The chemical problem with this site on the Hpt protein from Desulfovibrionaceae is that it mixes very different kinds of surface. Its helices display leucines, a methionine and a valine alongside glycines, which offer only backbone, and charged groups of both signs. A binder has to cover the greasy parts without stranding a charge away from water.

The target sequence is: MTDSIFDSHQFLQSLAGDEELAHELLGAFMEDSPERKKALAQALDENDAEKASKLAHSLKGMCGVVRAKPLVDVALLMENSARENDLETTKTHFSEFTVKLDKAHEEMKTFSQG

The starting design, a 74-residue minibinder, is: SEELAELLGGVSEEEIDELERRVKELLRKKPTAEILTIADAAFKVIRKARETKNRKYYIRALRLIALIERKVAQ

All the structures and binding outcomes here are computed predictions, with nothing measured at the bench. Each mutant in this ranked series is made from, and compared with, the best design so far, which I call the template.

## Mutant 1: A33→L and D40→N

On the binder's third helix, A33 rests against target H57, and D40 lies near target D32, another negative charge. Benchmarked against the template, the double mutant ranks lower for predicted binding. It has no reliable modelled position on the target. Removing a repulsion ought to help, so leucine may be crowding H57, but the two effects cannot be separated.

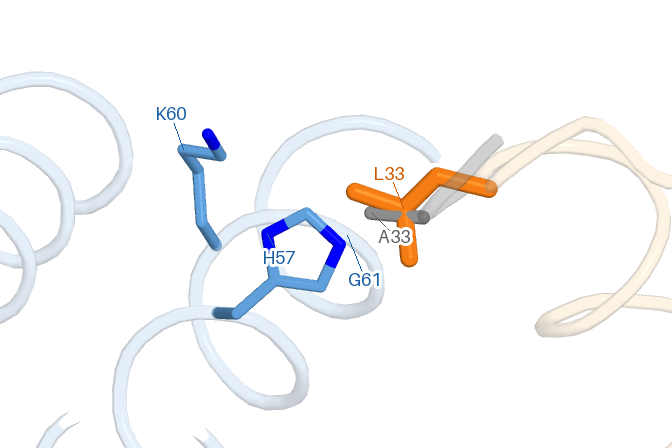
A33→L, with the old side chain in gray, the new one in orange, and target H57, K60 and G61 in blue. The close-ups each come from a single predicted structure, whose polar contacts are dashed; a bond that most other predictions lack is treated as absent in the text.

## Mutant 2: E34→S

Binder E34 lies across target G64 and V65 and forms a salt bridge with target R67. Introducing serine here is a large setback for predicted binding. The mutant's contacts are uncertain, but such a short, neutral side chain probably gives up both the packing and the charge pair.

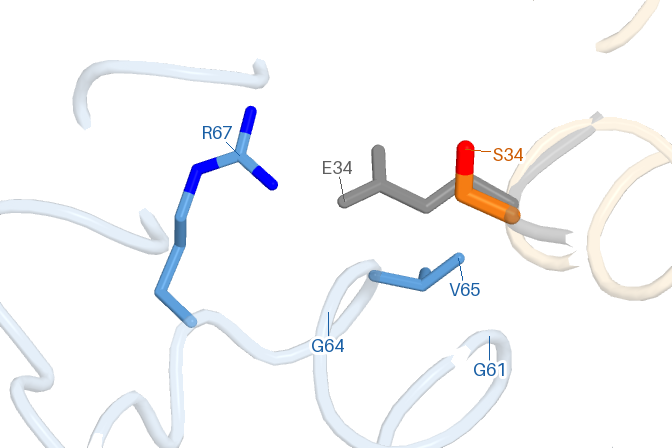
E34→S, laid onto the template's pose, beside target G61, G64, V65 and R67.

## Mutant 3: R60→N

R60, on the binder's fourth helix, pairs with target E20 and E24. Against the template, R60→N is predicted to make a poorer binder. No dependable arrangement of the complex emerges. Asparagine likely lacks both the reach and the positive charge to engage those acids.

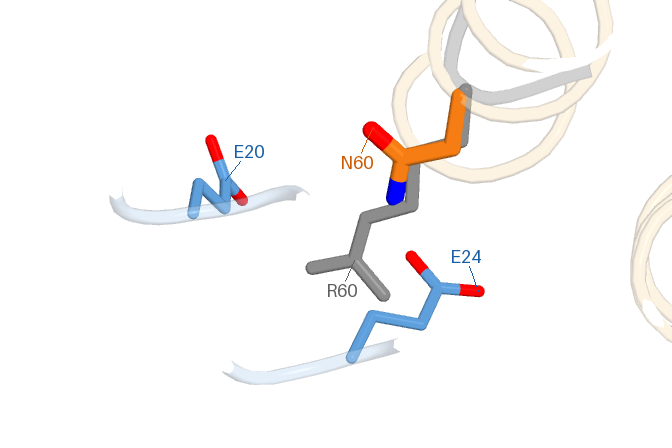
R60→N, superimposed on the template's pose, with target E20 and E24.

## Mutant 4: E34→D

This swap keeps the charge of binder E34 but takes one methylene out of the side chain that meets target G64, V65 and R67. It is expected to weaken the complex greatly. With the new geometry unresolved, I can only infer that charge is not enough and that glutamate's length matters.

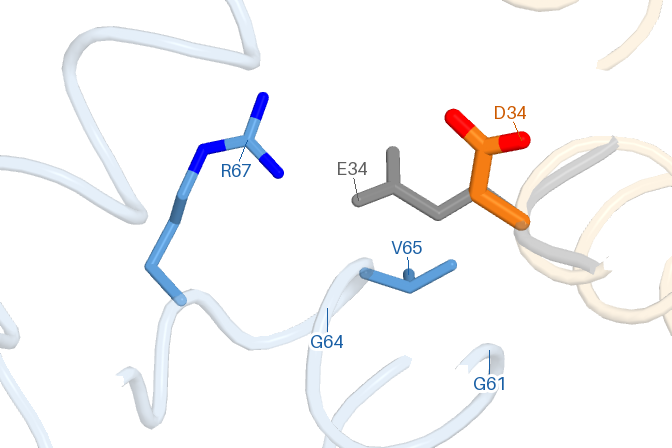
E34→D, overlaid on the template's pose, near target G61, G64, V65 and R67.

## Mutant 5: E34→R

Here the binder glutamate that covers target G64 and V65 and pairs with R67 gives way to a long, positive side chain. Placed in the template, E34→R shifts predicted binding sharply for the worse. The mutant cannot be placed with confidence. Arginine may be too bulky for the spot, and it could also repel target R67.

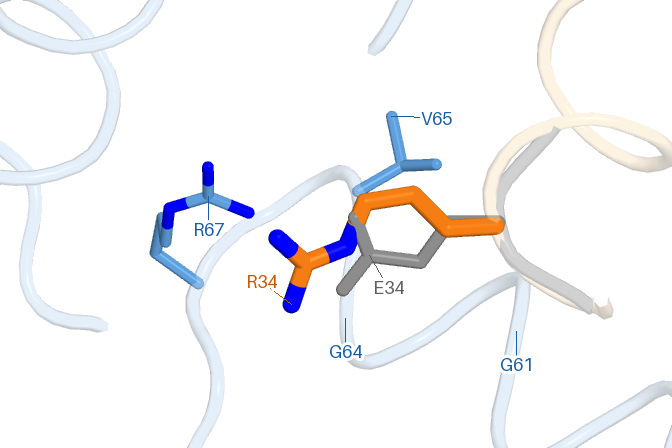
E34→R, laid onto the template's pose, with target G61, G64, V65 and R67.

## Mutant 6: I38→F

I38, in the binder's third helix, makes a hydrophobic contact with target V65. Phenylalanine here is expected to lower affinity substantially. How this mutant would sit is unclear, but a rigid ring plausibly fails to fit where a compact, branched side chain does.

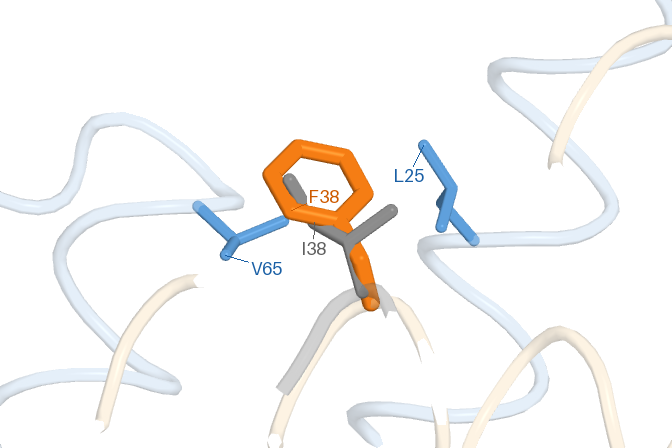
I38→F next to target L25 and V65.

## Mutant 7: K71→Y

K71, toward the end of the binder's fourth helix, puts a positive charge close to target R67. Compared with the template, K71→Y ranks far higher for predicted binding and becomes the new template.

Y71 hydrogen bonds to R67, so the likely benefit is that an attraction replaces a repulsion. Elsewhere, binder R70 gains a hydrogen bond to the backbone of target S14, while binder L64 loses contact with target L25. Binder E34 also loses its salt bridge to R67, which suggests that this pair is dispensable here.

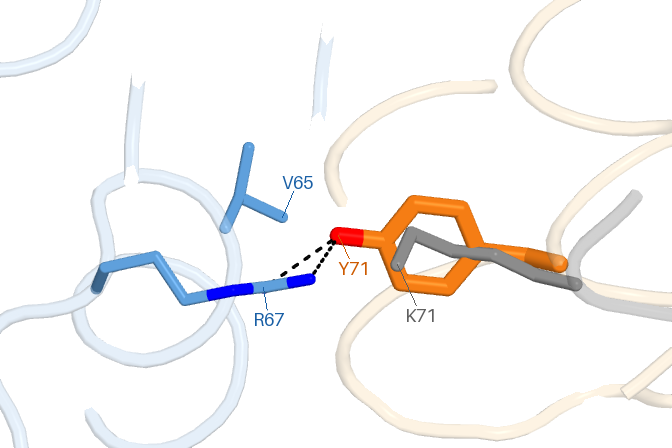
K71→Y with target V65 and R67.

## Mutant 8: R60→E

In this template, binder R60 forms a salt bridge with target E24. Reversing its charge is a major setback for predicted binding. There is no trustworthy pose to inspect, but glutamate would presumably face acids that repel it. Taken with the asparagine result, this points to a need for positive charge here.

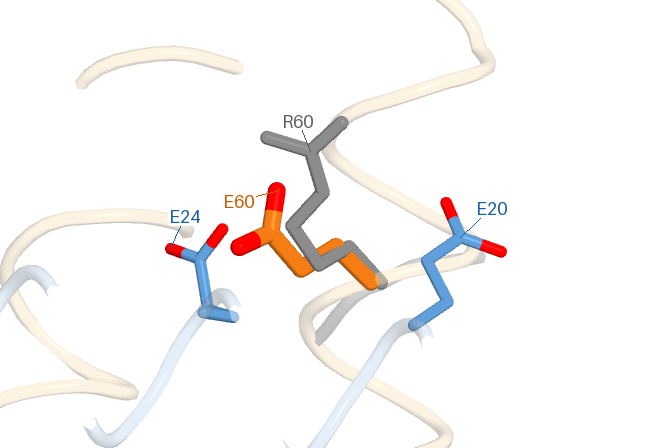
R60→E, superimposed on the template's pose, near target E20 and E24.

## Mutant 9: A33→M

Binder A33 meets target H57 with just a methyl group, whereas methionine is long and flexible. A33→M is predicted to leave a much poorer binder than the template. Its placement is uncertain, though a shortage of room near H57 would fit both this result and the earlier mutant carrying leucine.

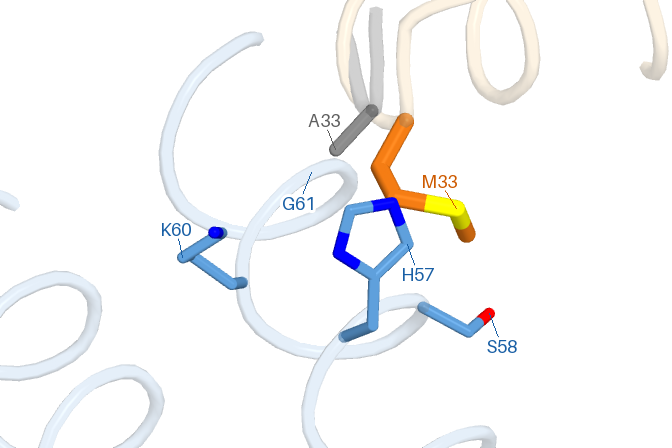
A33→M, overlaid on the template's pose, with target H57, S58, K60 and G61.

## Mutant 10: T37→S and R70→Y

Binder T37 sits against target M62 and V65 and hydrogen bonds to the M62 backbone. Binder R70 bonds to the backbone of target S14. Together the swaps are expected to weaken the complex severely. The modelled complex is too uncertain to assign blame: losing threonine's methyl, losing arginine's hydrogen bond or adding a ring could each contribute.

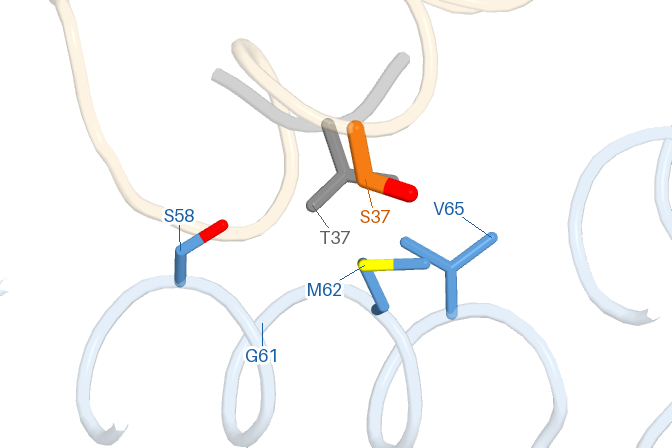
T37→S among target S58, G61, M62 and V65.

## Mutant 11: L36→E and T37→A

Binder L36 has no consistent contact with the target, while its neighbour T37 has that backbone hydrogen bond to target M62 and packing against M62 and V65. Placed in the template, the pair shifts predicted binding favorably, and both swaps are carried forward.

E36 grazes target H57, A37 stays against M62 without the hydrogen bond, and binder L64 regains target L25. Alanine may let the helix seat more comfortably, and it favors helices more than threonine does. Glutamate may suit the edge near a histidine better than leucine. Neither swap is tested alone, so the credit belongs to the pair.

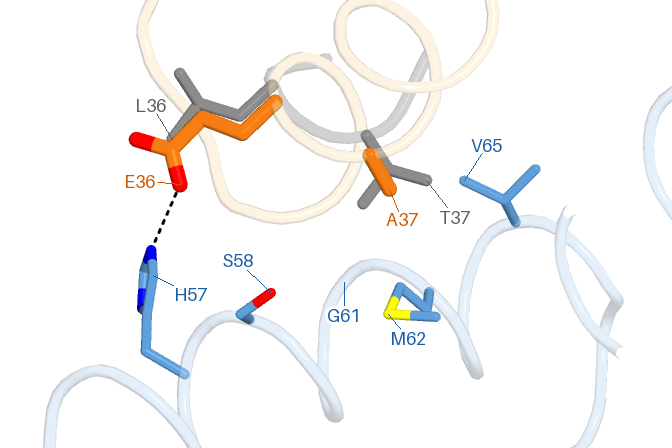
T37→A and L36→E with target H57, S58, G61, M62 and V65.

## Mutant 12: E34→T

Binder E34 now lies over target G61, G64 and V65, with no salt bridge. Threonine in its place is expected to lower affinity markedly. T34 only brushes G61 and V65, although binder A37 picks up contact with G61. Glutamate's value therefore seems to lie largely in its shape, which covers a glycine-rich surface that a short, branched residue cannot span.

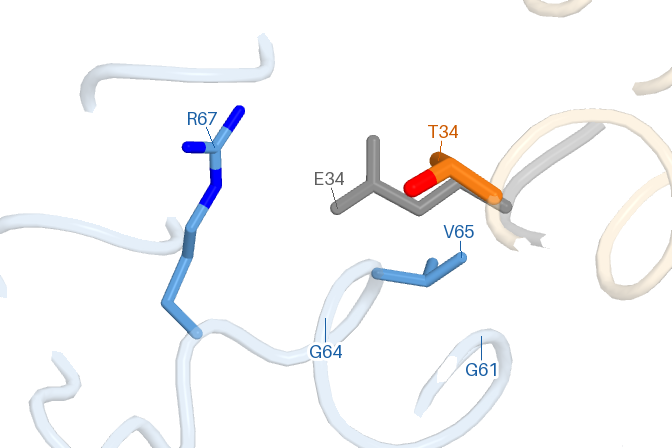
E34→T beside target G61, G64, V65 and R67.

## Mutant 13: A37→S

This swap adds a hydroxyl to the binder alanine that touches target M62. Set against the template, the mutant ranks lower for predicted binding. S37 still touches M62, so the contacts do not explain the drop. One possibility is the cost of taking a hydroxyl out of water without giving it a partner on the target.

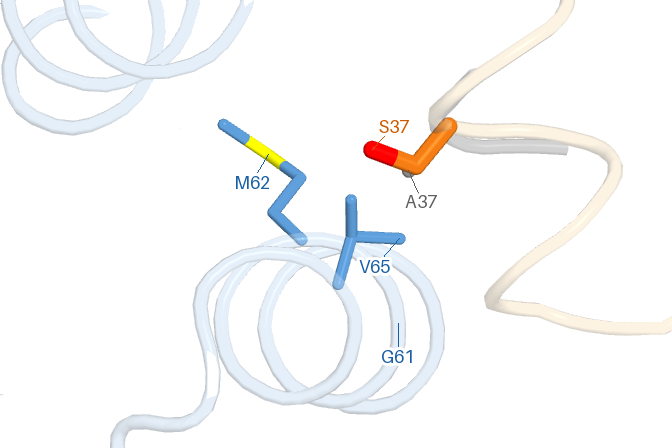
A37→S near target G61, M62 and V65.

## Mutant 14: E36→T and V45→R

Both binder residues make only glancing contacts, E36 with target H57 and V45 with target E24. Introduced together, the swaps are a large setback for predicted binding.

T36 has no steady partner, while R45 lies against target A28 and forms salt bridges with target E31 and D32. Binder R60 gains packing against E24, but binder L64 comes away from target L21. The added contacts do not account for the result. Lost hydrophobic packing or the removal of E36 might outweigh them.

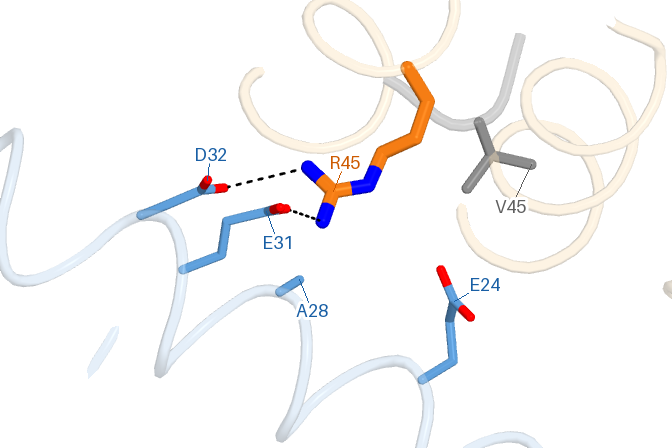
V45→R with target E24, A28, E31 and D32.

## Mutant 15: E34→L and D40→W

Binder E34 covers target G61, G64 and V65, and binder D40 just reaches target R36. The double mutant is predicted to be a far poorer binder than the template.

L34 keeps G64 and V65 but loses G61. W40 spreads over target A28, D32 and M62 and hydrogen bonds to D32. Binder A37, K44 and V45 also gain contacts with target G61, E31 and E24, respectively, so the interface looks richer despite the ranking. The other swaps at position 34 make leucine a suspect, but tryptophan cannot be cleared.

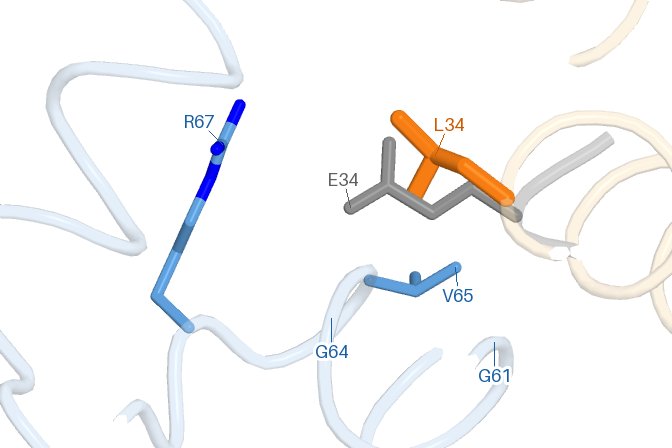
E34→L against target G61, G64, V65 and R67.

## Mutant 16: A41→I

A41, on the binder's third helix, makes only faint contact with target A28. Isoleucine here is expected to raise affinity, and this mutant becomes the template. I41 packs against A28 and binder A37 gains target G61, though binder L64 again loses target L25. The larger hydrophobic side chain probably fills a space left between two facing alanines.

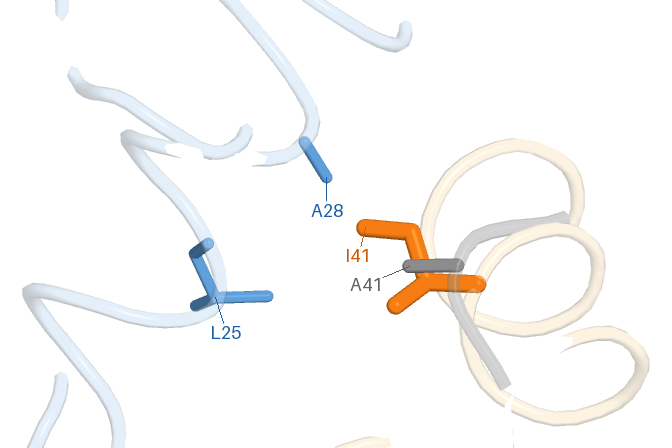
A41→I beside target L25 and A28.

## Mutant 17: R63→K

R63, on the binder's fourth helix, forms salt bridges with target D18 and E20 and also leans on E20. Benchmarked against the template, R63→K ranks about equally for predicted binding, so arginine stays. Lysine keeps both salt bridges without the extra packing, suggesting that charge is the main requirement here.

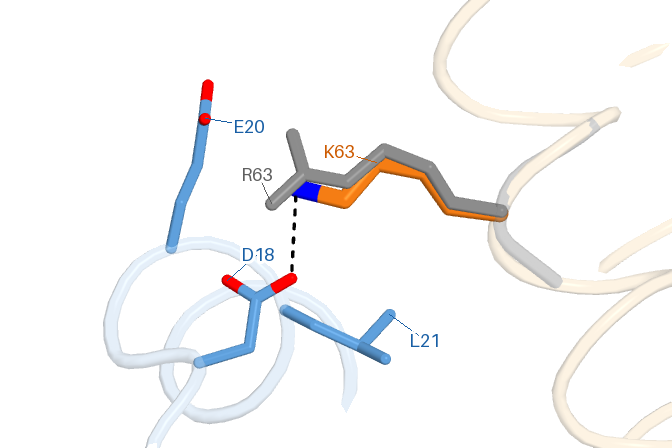
R63→K with target D18, E20 and L21.

## What the target wants

The best design overall carries L36→E, T37→A, A41→I and K71→Y. It ranks far above the start for predicted binding, and its interface is modelled with confidence.

Its sequence is: SEELAELLGGVSEEEIDELERRVKELLRKKPTAEIEAIADIAFKVIRKARETKNRKYYIRALRLIALIERYVAQ

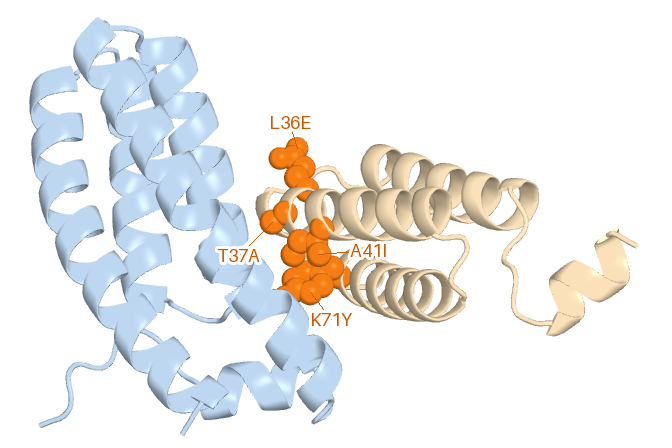
The final complex, with the target in pale blue, the binder in pale orange and the side chains that differ from the start as orange spheres.

Along the binder's third helix, the predictions favor a close match in size. That means alanine at 33 against target H57, alanine at 37 against target G61 and M62, and glutamate at 34 stretched over target G61, G64 and V65. Isoleucines at 38 and 41 supply aliphatic packing against target V65 and A28. Binder E36, favored together with A37, hydrogen bonds to H57 in the final model, and binder K44, which is never varied, pairs with target D32.

Along the fourth helix, they favor positive charge facing the target's acids: arginine at 60 for E24, and arginine or lysine at 63 for D18 and E20. Binder L67, also unvaried, covers target L15, and tyrosine at 71 gives target R67 a neutral hydrogen-bonding partner.

The predictions argue against bulk at binder position 33, any of the tested replacements for E34, serine at 37, phenylalanine at 38, loss of the positive charge at 60, and lysine at 71. They also caution against judging a swap by the contacts it adds, since a mutant can gain salt bridges and still rank far lower.